# Substitutions in a nanobody designed against an Agathobacter BlaI/MecI/CopY family regulator

The starting design was a 120-residue nanobody directed at a BlaI/MecI/CopY family transcriptional regulator from Agathobacter. All structures and outcomes came from computational prediction, and none was measured in the laboratory.

Target sequence: MRKKKTTNELSPCESLIMKIVWDAPQDIAVQDVITQLNERFQKDYARTTVVTFLGKMADKGYLNTYRKGRQAFVHPICDEAVYTRGIIKYDADFWFDGDSFKLMSALCSEKKLTKEEVDKIKELLDGIDC

Starting nanobody: QVQLQESGGGLVQAGGSLRLSCAASGSTSGIFAMGWYRQAPGKEREQVAPITNGSFALYADSVKGRFTISRDNDTVYLQMNSLKPEDTAVYYCAARKRRRPYPYGGYEYWGQGTQVTVSS

Both chains are numbered sequentially, without an antibody numbering scheme. The binder sat over target loop A24–I28, with CDR2 residues P50, T52, F56 and L58 packed against target P25. In CDR3, R96 hydrogen-bonded to the P25 backbone and R99 formed salt bridges with target D23 and E80. Framework residues Q47 and K64 reached target Q26 and D32, respectively.

## 1. R100N

Following R100N in CDR3, predicted binding was enhanced. The arginine had packed on target P76 and hydrogen-bonded to its backbone. The asparagine instead packed on target W22 and hydrogen-bonded to E80 and to the backbones of both residues, suggesting that a short, neutral amide suited this site. The mutant became the best design so far.

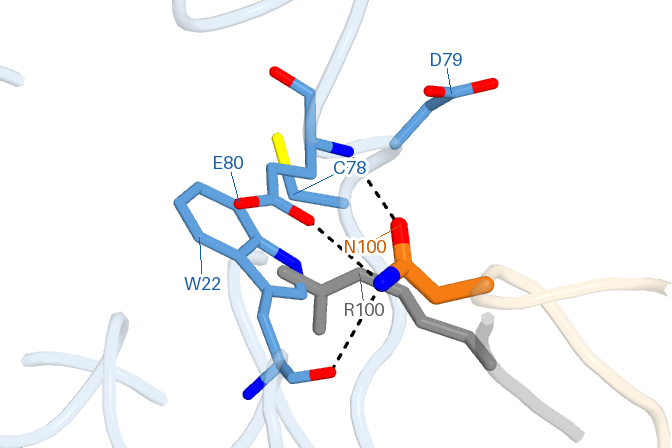
R100N near target W22, C78, D79 and E80, with the old side chain gray, the new one orange and target residues blue. Only one of the repeated predictions is pictured each time, with dashes for its possible hydrogen bonds; the text follows the consensus of the predictions, so the two can differ.

## 2. Y107S

With Y107S in CDR3, predicted binding deteriorated relative to the best design so far. The tyrosine had hydrogen-bonded to the target P25 backbone and packed on Q26. Serine, probably too short to reach, made no stable contact.

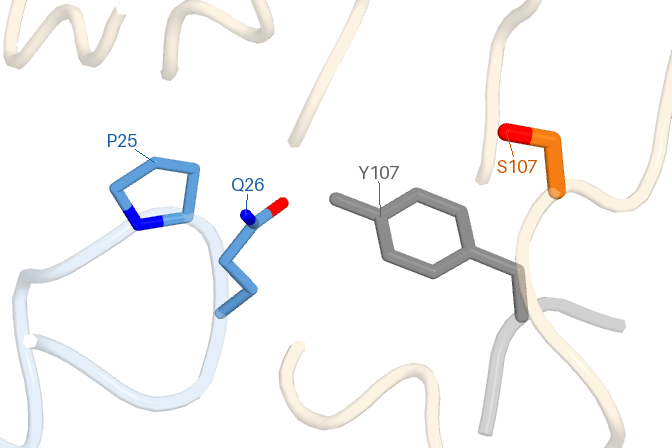
Y107S with target P25 and Q26.

## 3. P50F

Modeling suggested that, upon P50F in CDR2, the binder lost much of its affinity. The proline had rested against target P25, and the mutant could not be placed reliably. A phenyl ring may have been too bulky here.

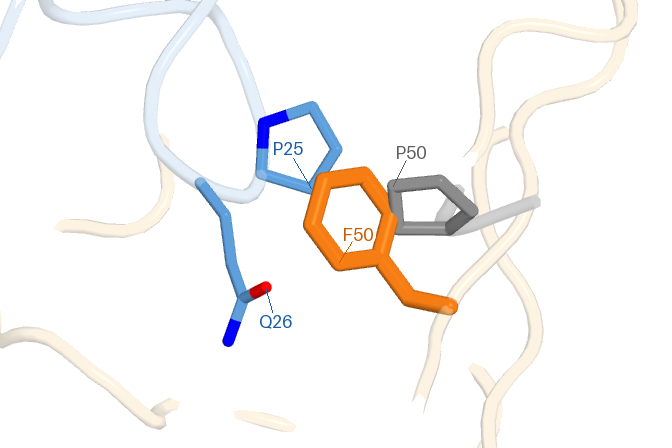
P50F with target P25 and Q26.

## 4. R96I

The predicted affinity conferred by R96I in CDR3 fell far below that of the best design so far. The arginine had hydrogen-bonded to the target P25 backbone, which an isoleucine side chain cannot do. That loss may explain why no dependable binding arrangement emerged.

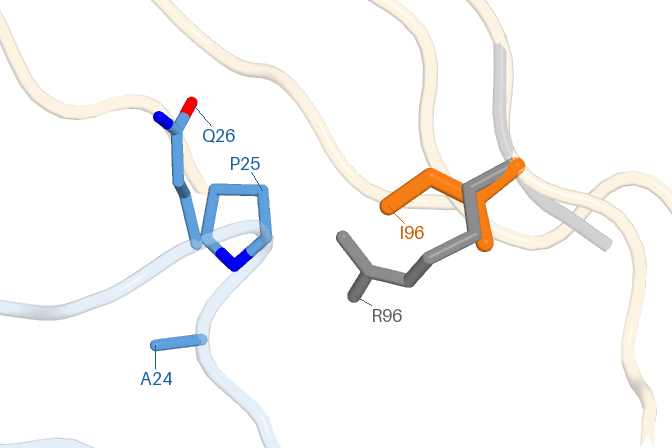
R96I laid onto the earlier design's pose, with target A24, P25 and Q26.

## 5. Y104G

Y104G in CDR3 reduced predicted binding. The tyrosine had hydrogen-bonded to target N64 and packed on Y66 and H75, all strand residues. Glycine kept none of these contacts, and new packing of binder P103 on H75 apparently did not compensate.

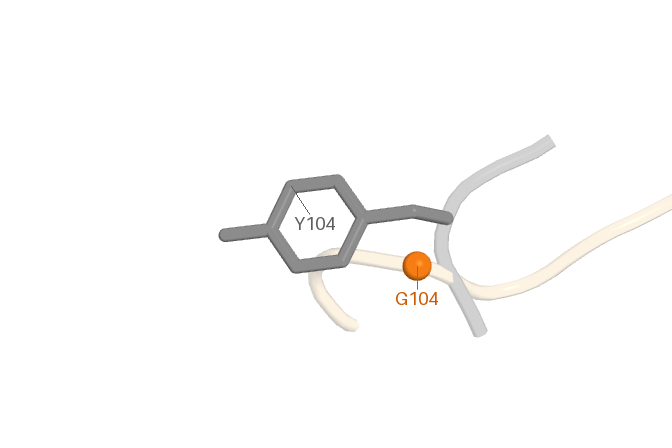
Y104G, with no target residue close enough to be drawn.

## 6. N100D

Computed binding weakened with N100D. The asparagine's contacts with target W22 and E80 disappeared. Aspartate is similar in size but lacks the amide hydrogen-bond donor, and its charge was probably unfavorable near target D79 and E80.

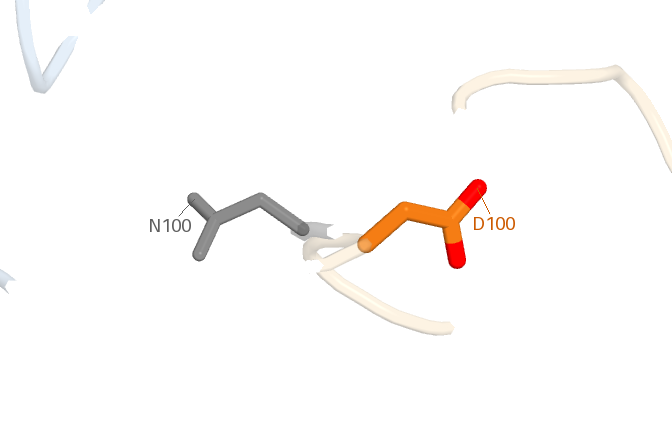
N100D, with no target residue near enough to show.

## 7. Y102Q

Upon Y102Q in CDR3, the binder was predicted to lose substantial affinity. The tyrosine had packed on target Q26, H75 and P76 and hydrogen-bonded to D27, while its backbone bonded to H75. Glutamine only grazed D27 and H75, suggesting that the ring was needed to span the site.

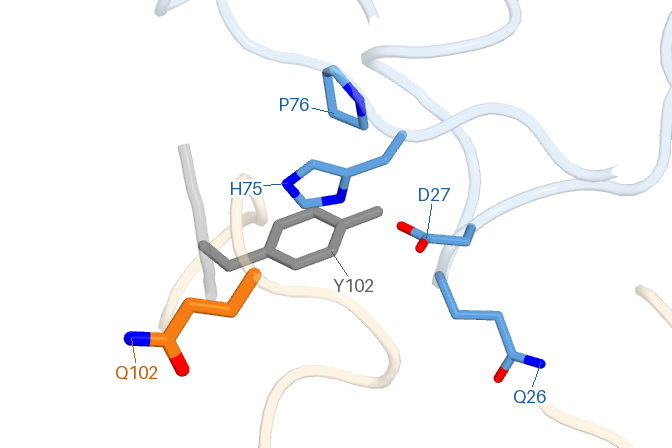
Y102Q with target Q26, D27, H75 and P76.

## 8. F32V

The modeled affinity with F32V in CDR1 trailed the best design so far by a wide margin, and the mutant's placement was uncertain. The phenylalanine had only brushed target W22–P25, so direct contacts did not explain the effect. It may have supported neighboring binder loops.

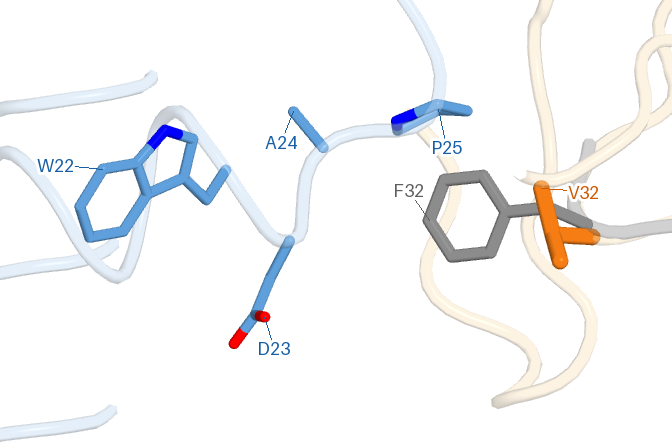
F32V laid onto the earlier design's pose, with target W22, D23, A24 and P25.

## 9. T52K

Following T52K in CDR2, predicted binding was sharply reduced. The threonine had packed on target P25. Lysine retained this contact, packed on D23 and hydrogen-bonded to the W22 backbone, but the binder shifted and its F56 lost contact with P25. The longer side chain apparently disturbed the surrounding fit.

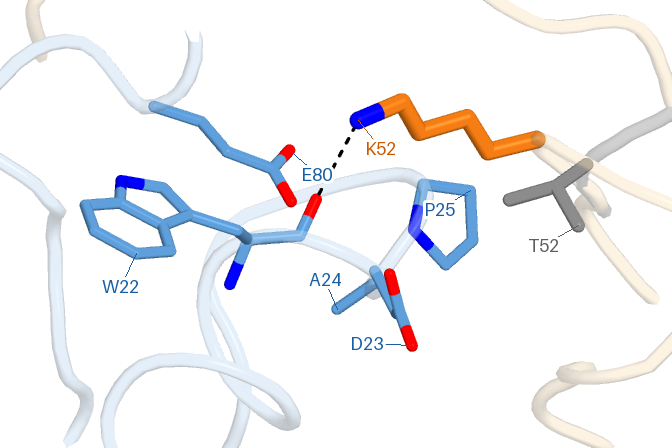
T52K with target W22, D23, A24, P25 and E80.

## 10. R99K

With R99K in CDR3, predicted binding improved over the best design so far. Like arginine, lysine formed salt bridges with target D23 and E80 and lay near the like-charged K19. It also packed on D23, a possible source of the gain, although binder N100 lost its hydrogen bond to the W22 backbone. The design carrying R100N and R99K became the new reference.

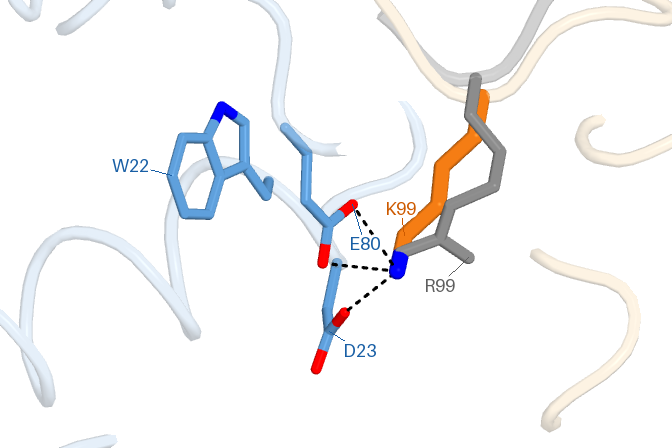
R99K with target W22, D23 and E80.

## 11. P101D

Modeling suggested that P101D in CDR3 cost the binder affinity. The proline had packed on target D79, whereas aspartate made no lasting contact, and binder N100 lost its hydrogen bonds to E80. Charge repulsion or a looser loop could have been responsible.

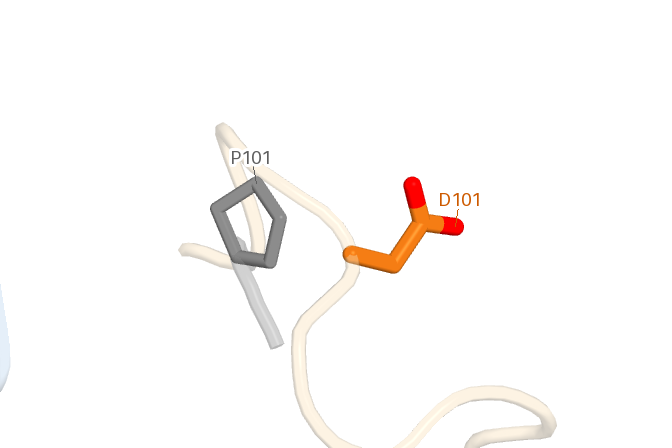
P101D, with no target residue within drawing range.

## 12. Y102D

The affinity predicted for Y102D trailed that of the best design so far. Aspartate gave up the tyrosine's contacts with target Q26, D27 and P76 and only skimmed H75. As with glutamine, a smaller polar side chain seemed unable to replace the ring.

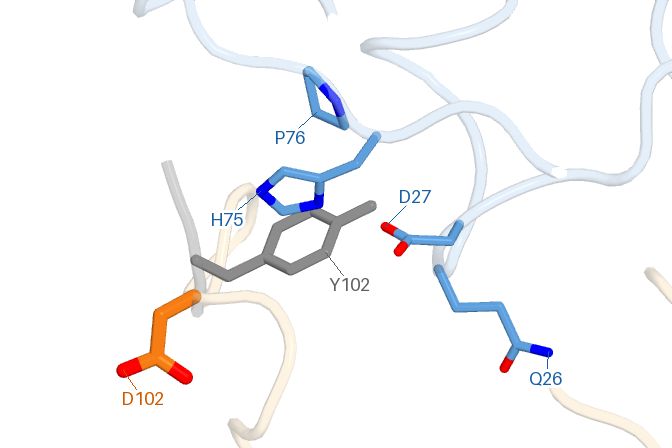
Y102D with target Q26, D27, H75 and P76.

## 13. Y107H

After Y107H, predicted binding was greatly reduced. Histidine kept neither the hydrogen bond to the target P25 backbone nor the packing on Q26, and binder K64 lost its salt bridge with D32. Together with the serine result, this suggested that tyrosine's reach and hydroxyl mattered.

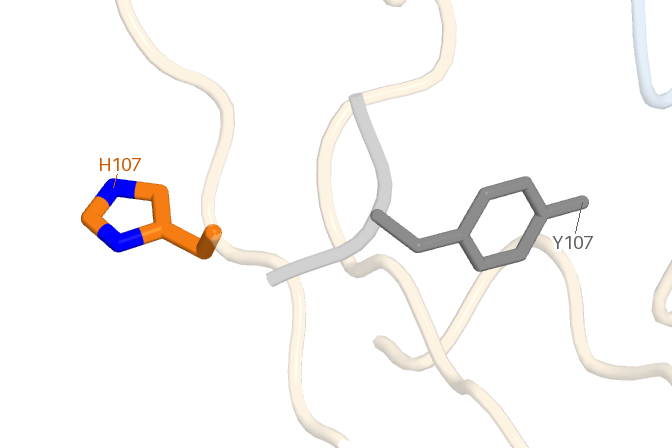
Y107H, with no target residue close enough to appear.

## 14. L58Y

Computed binding deteriorated markedly with L58Y in CDR2. The leucine had packed against target P25, I28 and D32. The mutant yielded no trustworthy pose, possibly because the larger ring did not fit this space.

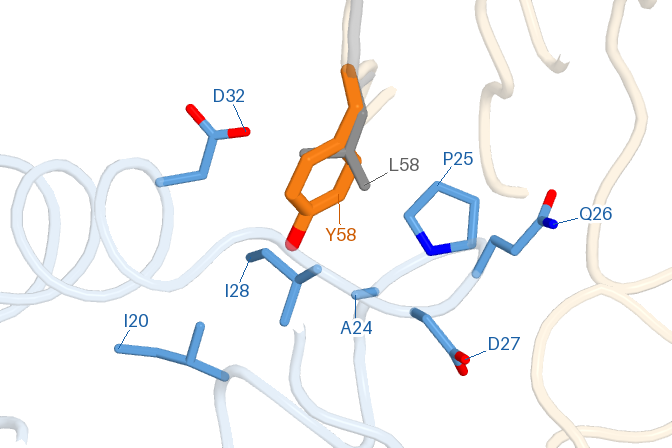
L58Y laid onto the earlier design's pose, with target I20, A24–I28 and D32.

## 15. L58Q

Upon L58Q, the binder lost affinity in the model. Glutamine stayed against target P25 and hydrogen-bonded to the D27 backbone, but lacked leucine's packing on I28 and D32. With the tyrosine result, this pointed to a preference for a medium-sized aliphatic side chain.

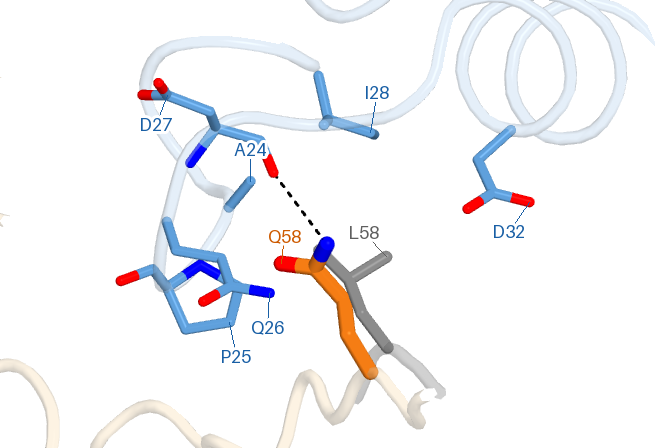
L58Q with target A24–I28 and D32.

## The best design and what the target favors

The best design overall carried R99K and R100N. It was predicted to bind better than the starting nanobody, and its modeled interface was of moderate confidence.

Final nanobody: QVQLQESGGGLVQAGGSLRLSCAASGSTSGIFAMGWYRQAPGKEREQVAPITNGSFALYADSVKGRFTISRDNDTVYLQMNSLKPEDTAVYYCAARKRKNPYPYGGYEYWGQGTQVTVSS

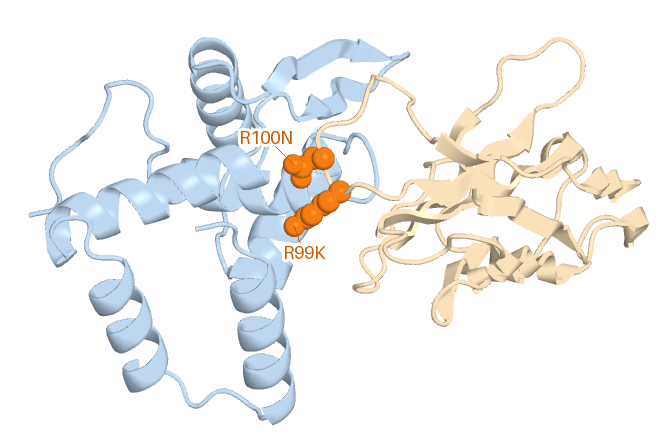
The whole final complex, with the target pale blue, the binder pale orange and the side chains that differ from the start as orange spheres.

The predictions favored a close fit around target P25, provided by compact binder P50 and T52 and aliphatic L58, with R96 and Y107 hydrogen-bonding to the P25 backbone. They also favored tyrosines at binder positions 102 and 104, covering the target surface around H75, and retention of F32. At the target's acidic patch of D23, D79 and E80, the preferred binder residues were lysine at 99, asparagine at 100 and proline at 101.

The changes to avoid, according to the predictions, were bulkier side chains at binder positions 50, 52 and 58, a polar one at 58, aspartate at 100 or 101, loss of the hydrogen-bond donor at 96, and smaller replacements for F32 or the contacting tyrosines.